# Nanobody mutations against a HeH/LEM domain-containing protein

The target is a HeH/LEM domain-containing protein from *Pasteurella skyensis*.

Target sequence: MHLIYSSNGRKIDGLDGHYRSASHFEEARKNAKKVTIYGDYPLIVEAYKNLGIEAVVINNSETNVFSKMKVAELKALLGEKGIAYGSDAKKDELIALLENAENNNDGSND

Starting nanobody, numbered sequentially: EVQLVESGGGLVQAGGSLRLSCVASGITLGNNFLAWYRQPPGNERDWVATIYRGGTAYADSVKGRFTVSRDNAKNTLYLQMNSLEPEDTATYYCWDYNNNIWGQGTLVTVSS

Co-folded model of the target and the binder:
Amino acid sequence: MHLIYSSNGRKIDGLDGHYRSASHFEEARKNAKKVTIYGDYPLIVEAYKNLGIEAVVINNSETNVFSKMKVAELKALLGEKGIAYGSDAKKDELIALLENAENNNDGSND
Amino acid sequence: EVQLVESGGGLVQAGGSLRLSCVASGITLGNNFLAWYRQPPGNERDWVATIYRGGTAYADSVKGRFTVSRDNAKNTLYLQMNSLEPEDTATYYCWDYNNNIWGQGTLVTVSS
């Protein structure tokens, strides 16, 4: 059984399964074979983790995207933004520069 | 099914062109950070190009020859590859950083 959690059970085009409301979540279903969660619902994730069922989370968030990038990619992004970095800069330093640039340019991460 | 599916790979002569497509289902690509990676035979996956709402970025080895783009109406990411060289031979993958989902790959072979 593929359970799909979405806001108020809203159906997602092209995705077949048993839809449930993420916003009215009460308990995990023990017989789930596959779980997909649309959005940030850590209580649902934890409930299925406690059952030994790993849920796939589809979360259109910019959080942590830079940590997934290689150093060469981070440097290329900084170069496109015109931001200088040290030739020996570590990955964490490159990420910090990109995060500061995002915050300064629009005042927030949206 | 939630997935990214690449297509457009094949055999091409050096100097030729190919356009790769990456079609998403079950997710919306939108303004996500999206990338093309490639894995040459016997080597690790290498970054090729990235597109995001603020622009694009390219690896030095493909700059000026490859162009990444997206069509949100078709929920599709593209990679236009021009002036192909044998060193571009690889399996090409798309990746959505925001949703942490990889495609399964499409093979590009560039003959000399």

All structures here are predicted, and every binding outcome comes from scoring their interfaces, not from measurement.

## N32S and N98D

In the starting nanobody, N32 of CDR1 hydrogen-bonds to target N60, while N98 of CDR3 rests on target S61 and bonds to its backbone. The mutant ranks far lower, so the starting design remains the current lead. No reliable pose emerges. Serine may be too short for the first bond, and aspartate lacks the amide donor that may supply the second.

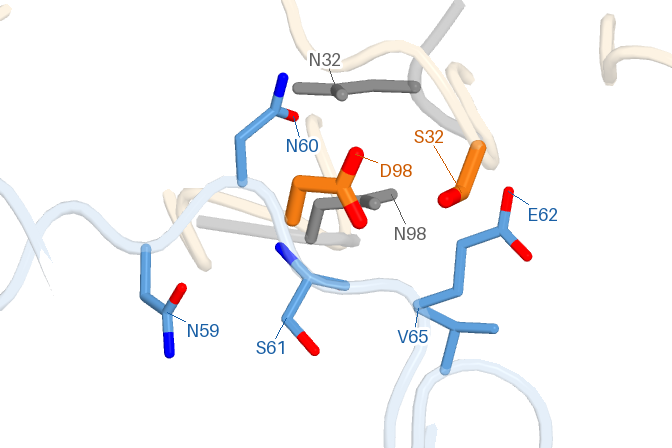
N98D and N32S overlaid on the lead's pose, with old side chains gray, new ones orange and target residues, including N60, S61 and E62, blue. In every panel, a dashed line is a polar contact in that particular model; some don't hold up in repeat predictions, and the text doesn't count them.

## F33L and N100G

F33 in CDR1 sits against target V65, F66 and M69, whereas N100 in CDR3 only grazes target K68. Predicted affinity is lower, and the mutant's placement is uncertain. Leucine may cover this hydrophobic patch less fully than a ring, or glycine may loosen CDR3.

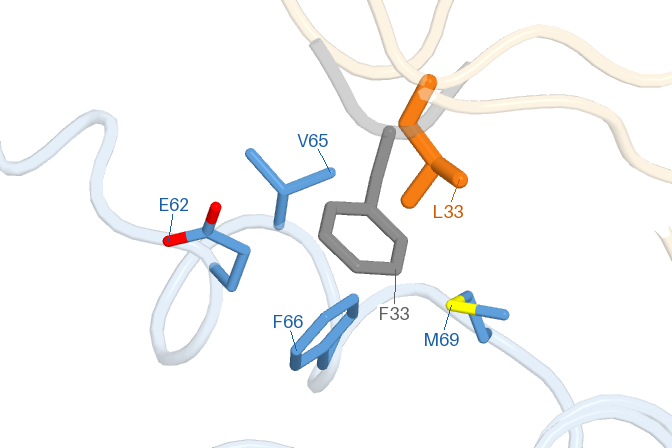
F33L beside target E62, V65, F66 and M69.

## N32S and R53K

The N32S mutation, at the contact with target N60, now accompanies a change to R53, a CDR2 residue with no stable partner. This is expected to be a much weaker binder, and it cannot be placed confidently. N32S is common to two poor mutants, which casts suspicion on it without isolating it.

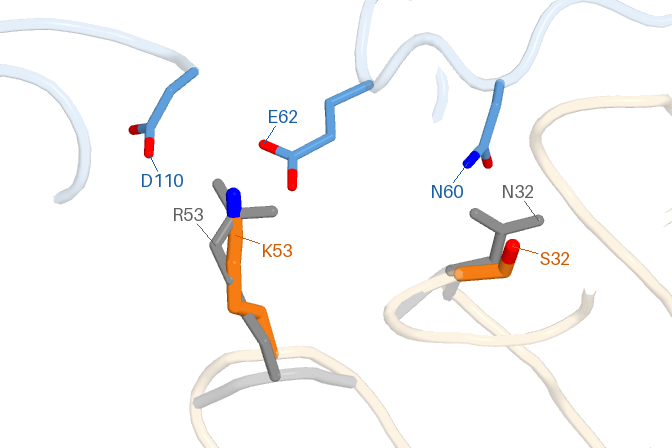
R53K and N32S overlaid on the lead's pose near target N60, E62 and D110.

## T50M and Y97H

T50 in CDR2 and Y97 in CDR3 both hydrogen-bond to target E73. The tyrosine also touches target V65, K68, M69 and E73, and its backbone bonds to K68. The pair is predicted to impair binding severely. The model offers no dependable contacts, but methionine cannot replace threonine's hydroxyl, so the target carboxylate may be left short of partners.

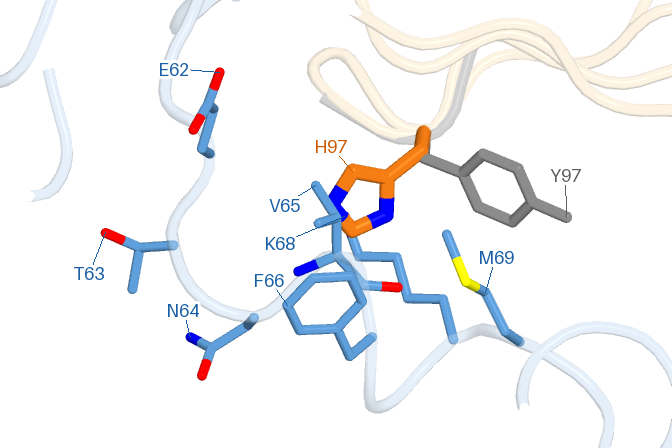
Y97H overlaid on the lead's pose near target V65, K68 and M69.

## G26I and N99G

The backbone of G26 in CDR1 bonds to target Y38. N99 in CDR3 lies against target I58 and bonds to the backbone of target N59. The mutant is inferior by the score, with an unresolved pose. Removing the asparagine side chain plausibly costs an anchor, although isoleucine may also contribute.

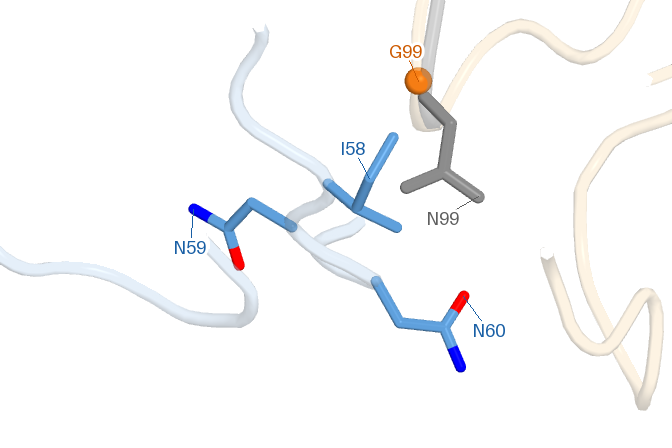
N99G overlaid on the lead's pose beside target I58, N59 and N60.

## Y52R and Y97T

Y52 in CDR2 leans on target L77, and binder Y97 spans target V65, K68, M69 and E73. Predicted affinity is far lower, and no convincing arrangement appears. Losing both rings may remove too much packing, and charged arginine may be a poor neighbor for leucine.

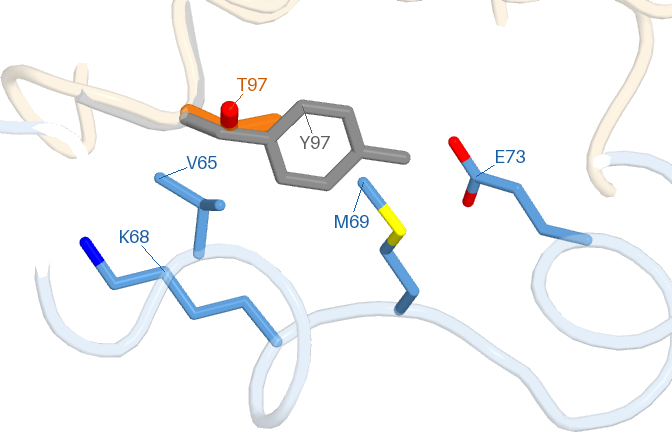
Y97T overlaid on the lead's pose among target V65, K68, M69 and E73.

## G26Y and Y97V

Binder G26 offers only its backbone bond to target Y38, while Y97 reaches from target V65 to E73. The mutant ranks higher and becomes the current lead.

Y26 keeps the Y38 bond, lies over target G14 and L15, and bonds to the G14 backbone. V97 retains target V65 and K68, including the backbone bond, but gives up M69 and E73. Elsewhere, the backbones of binder T28 and N98 gain bonds to target N60 and K68, respectively. Binder I27 leaves target I58, and D46 loses its salt bridge to target K70. The surface newly covered by Y26 may outweigh these losses.

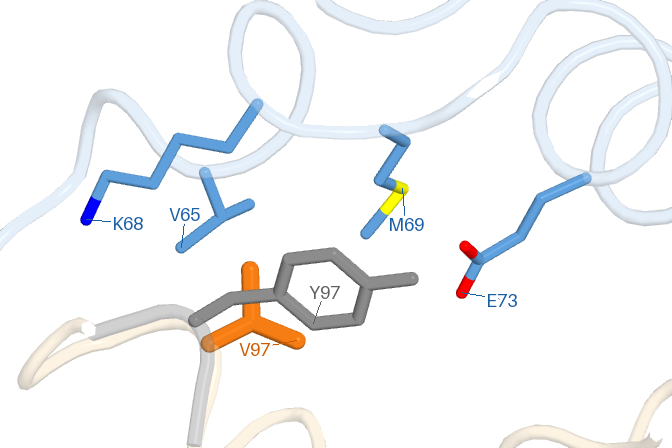
Y97V with target V65, K68, M69 and E73.

## Y52H and A57V

Both CDR2 residues face a target helix, Y52 touching its L77 and A57 its A76 and L77. The mutations are predicted to improve binding, and both carry forward.

H52 keeps the leucine contact and hydrogen-bonds to target E80, which V57 now also reaches. The backbone of binder T56 bonds to E80 as well. Binder F33 adds target L77 and N100 settles against target K68, while N98 loses its K68 bond. A polar ring and a larger aliphatic group seem to suit this partly hydrophobic, partly acidic surface.

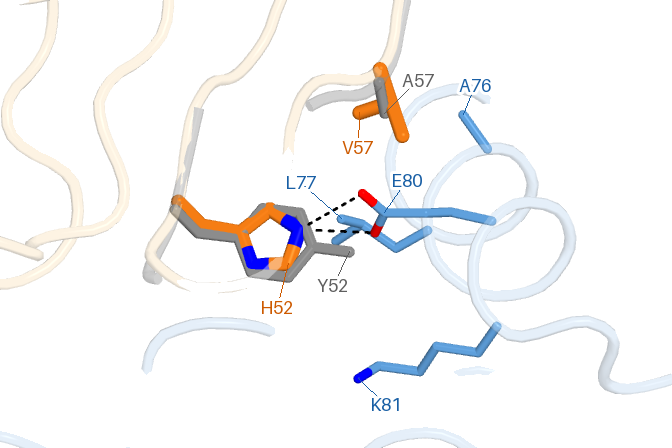
A57V and Y52H beside target A76, L77, E80 and K81.

## T50Y and V97Y

Binder T50 bonds to target E73, and V97 touches target V65 while its backbone bonds to K68. The mutant is far inferior by the score and has no trustworthy pose. Because the starting design accommodates Y97, crowding from Y50, alone or with the second ring, is the likelier cause.

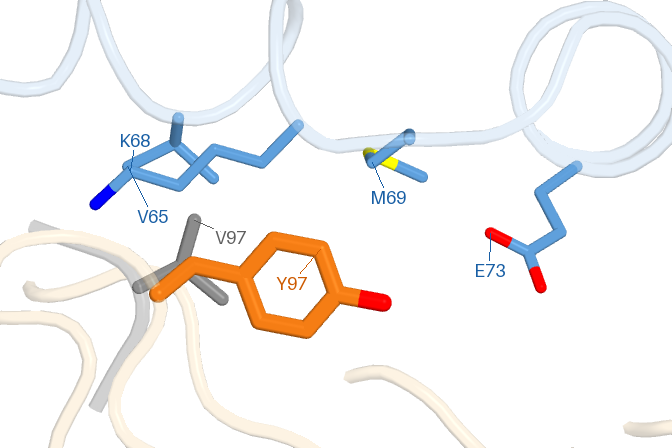
V97Y near target V65, K68, M69 and E73.

## Y26R and F33W

In CDR1, Y26 engages target G14, L15 and Y38, and F33 covers target V65, F66, M69 and L77. This mutant ranks far lower. W33 touches the same residues as phenylalanine, but R26 finds no lasting partner. Binder V2 also loses target L15, and N100 loses target K68. The pattern points toward position 26 as the source of the damage.

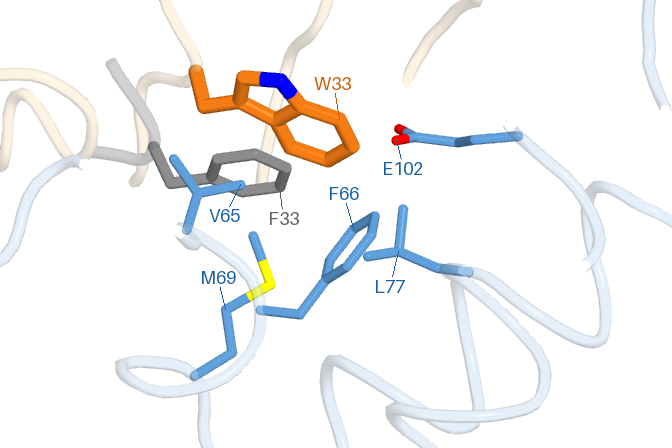
F33W with target V65, F66, M69 and L77.

## V97W and N98R

In CDR3, V97 contacts target V65 and K68, and N98 bonds to the backbones of target N60 and E62. A much weaker binder is expected. With no settled pose the explanation is tentative, but two bulky side chains may keep the loop from reaching the target backbone.

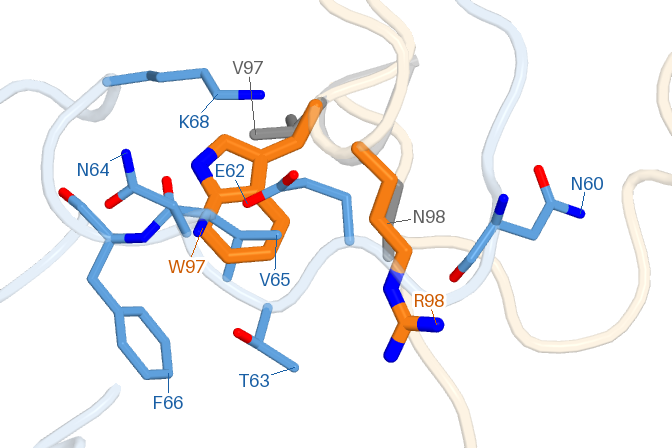
V97W and N98R overlaid on the lead's pose near target N60, E62, V65 and K68.

## F33W and A35N

Binder F33 occupies the patch of target V65, F66, M69 and L77, while nearby A35 only brushes target E73. Predicted affinity is higher, making this mutant the current lead.

W33 holds the patch and extends to target E62, and N35 hydrogen-bonds to E73. Binder D46 regains its salt bridge, and N98 adds contacts with target N60 and S61. In exchange, binder Y37 and T56 lose their bonds to target E73 and E80, and H52 leaves target L77. The broader ring and the new donor may both help. The result also supports Y26R as the liability in the earlier tryptophan mutant.

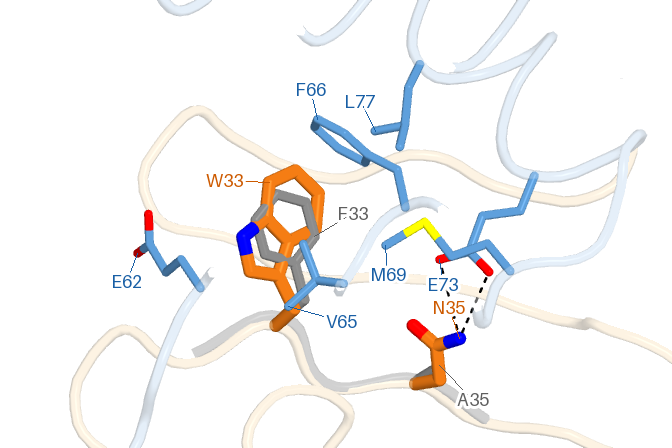
F33W and A35N with target E62, V65, F66, M69, E73 and L77.

## N98R and N99I

These CDR3 asparagines lie along target I58 to S61, bonding mostly to its backbone. Replacing them is predicted to impair binding sharply, and the complex is no longer well defined. Isoleucine has no side-chain hydrogen bonds to offer, and arginine is probably too long to reproduce the amide's geometry.

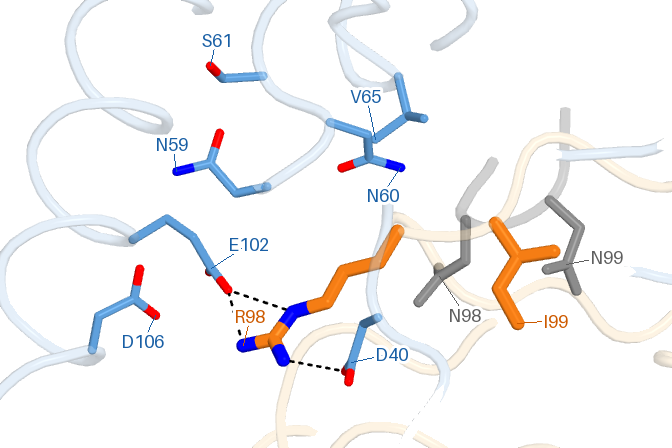
N98R and N99I near target N59, N60, S61 and V65.

## Y26G and N98D

Binder Y26 covers target I12, G14 and L15, and N98 bonds to the backbones of target N60 and S61. The mutant ranks far below the current lead, without a credible pose. Glycine forfeits the ring's packing, while aspartate may be unwelcome near backbone carbonyls and target E62.

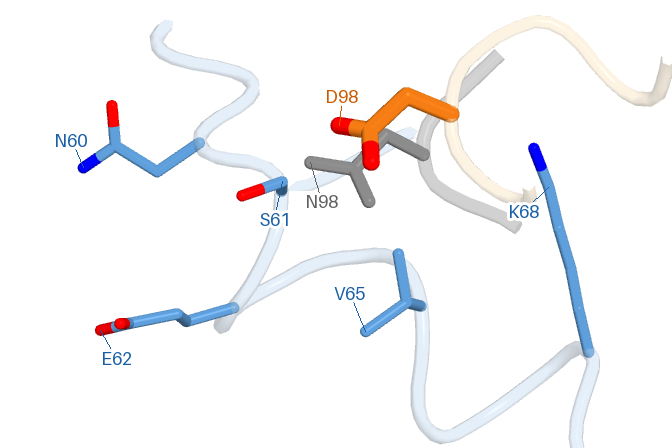
N98D beside target N60, S61, E62, V65 and K68.

## N32L and R53N

Binder N32 both touches and hydrogen-bonds to target N60, whereas R53 has no persistent contact. The mutant is expected to be a weaker binder. L32 still touches N60 but cannot bond to it, and N53 stays unengaged. Binder N98 also loses its hold on N60 and its packing against target S61, suggesting that N32 helps organize this polar network.

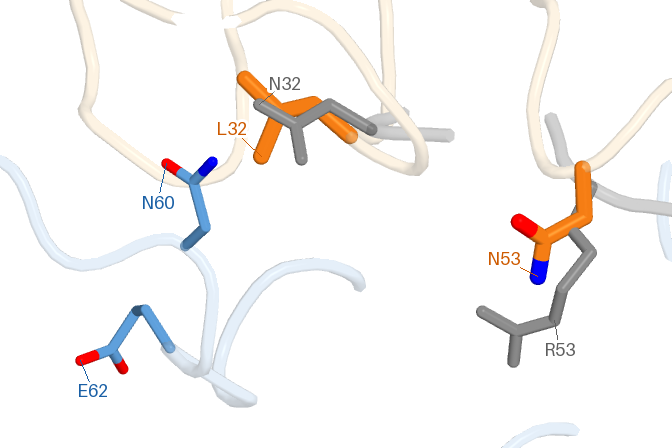
N32L and R53N with target N60 and E62.

## T56G and I101T

T56 in CDR2 makes only glancing contact with target E80, and I101 in CDR3 rests on target strand residues V56 and I58. Predicted affinity is much lower. Neither replacement holds a contact, and the nanobody shifts: V2 leaves target L15, while Y26 loses target I12 and its bond to G14. I101 may be a hydrophobic brace for this side of the interface, though glycine's flexibility could also matter.

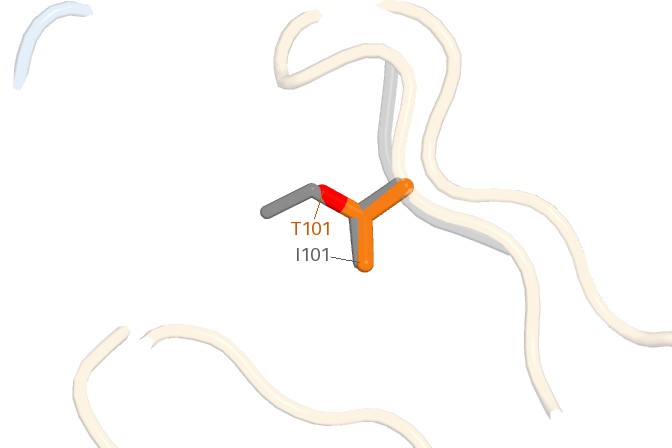
I101T with the old binder overlaid on the new pose and no target residue near enough to draw.

## N32E and N35Y

In CDR1, N32 and N35 hydrogen-bond to target N60 and E73, respectively. By the score the mutant is greatly inferior, and its position is unclear. Glutamate brings negative charge near target E62, and tyrosine may not fit the space beside E73.

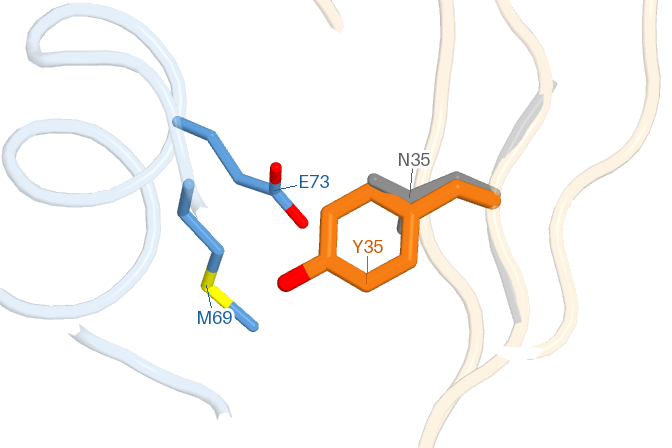
N35Y overlaid on the lead's pose beside target M69 and E73.

## Y26S and W33F

Binder Y26 lies across target I12, G14 and L15, and W33 covers the hydrophobic patch plus target E62. The mutant ranks much lower. S26 preserves the bonds to target G14 and Y38 but packs only against L15, and F33 no longer reaches E62. Binder N32 and N98 lose packing around target N60, although I27, H52 and N98 gain contacts elsewhere. Since the bonds at position 26 survive, reduced aromatic surface at either site is a plausible cause.

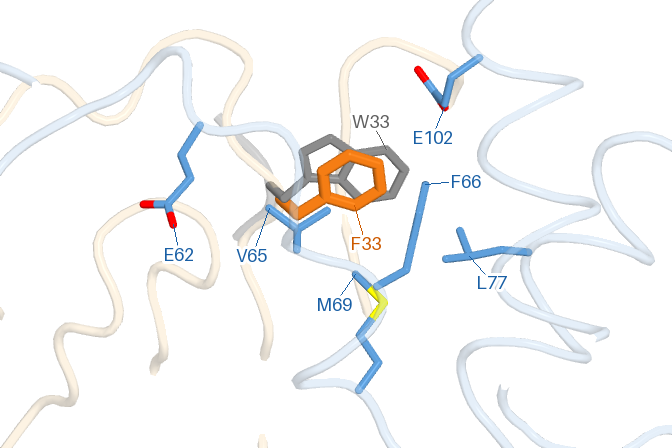
W33F with target E62, V65, F66, M69 and L77.

## G26Y, F33W, A35N, Y52H, A57V and Y97V together

The best design overall carries these six mutations. It ranks far higher than the starting nanobody, and its interface is predicted with confidence.

Final sequence: EVQLVESGGGLVQAGGSLRLSCVASYITLGNNWLNWYRQPPGNERDWVATIHRGGTVYADSVKGRFTVSRDNAKNTLYLQMNSLEPEDTATYYCWDVNNNIWGQGTLVTVSS

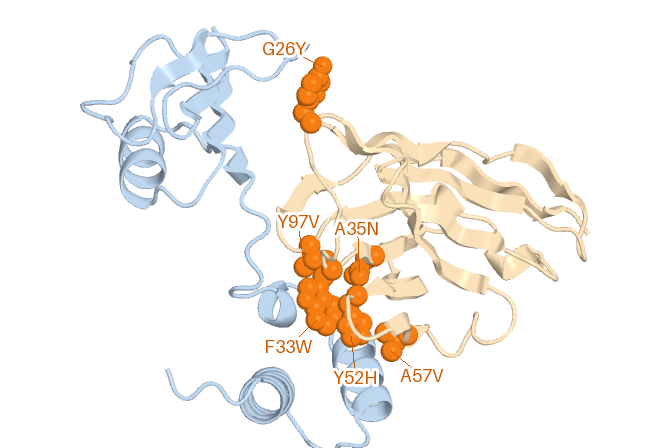
The final complex, with the target pale blue, the binder pale orange and the mutated side chains as orange spheres.

## What the target wants from a binder

Every mutant pairs two mutations, so preferences at single positions are inferences. The predictions favor large aromatics at binder positions 26 and 33: tyrosine over the target's I12–L15 loop, and tryptophan over its V65, F66, M69 and L77. Aliphatic side chains suit position 57 against target A76 and L77, position 97 against V65 and K68, and position 101 against V56 and I58.

They also favor compact hydrogen-bonding groups. Binder N32, N98 and N99 hold the loop around target N60, N35 and T50 serve target E73, and H52 meets target E80. Framework residues Y37, R45, D46 and W47 contact the target between K70 and A76, but their replacement is untested.

The predictions argue against shrinking the side chains at 26, 33, 99 or 101, placing charge at 26, 32, 52 or 98, and crowding target E73 with bulky residues at 35 or 50.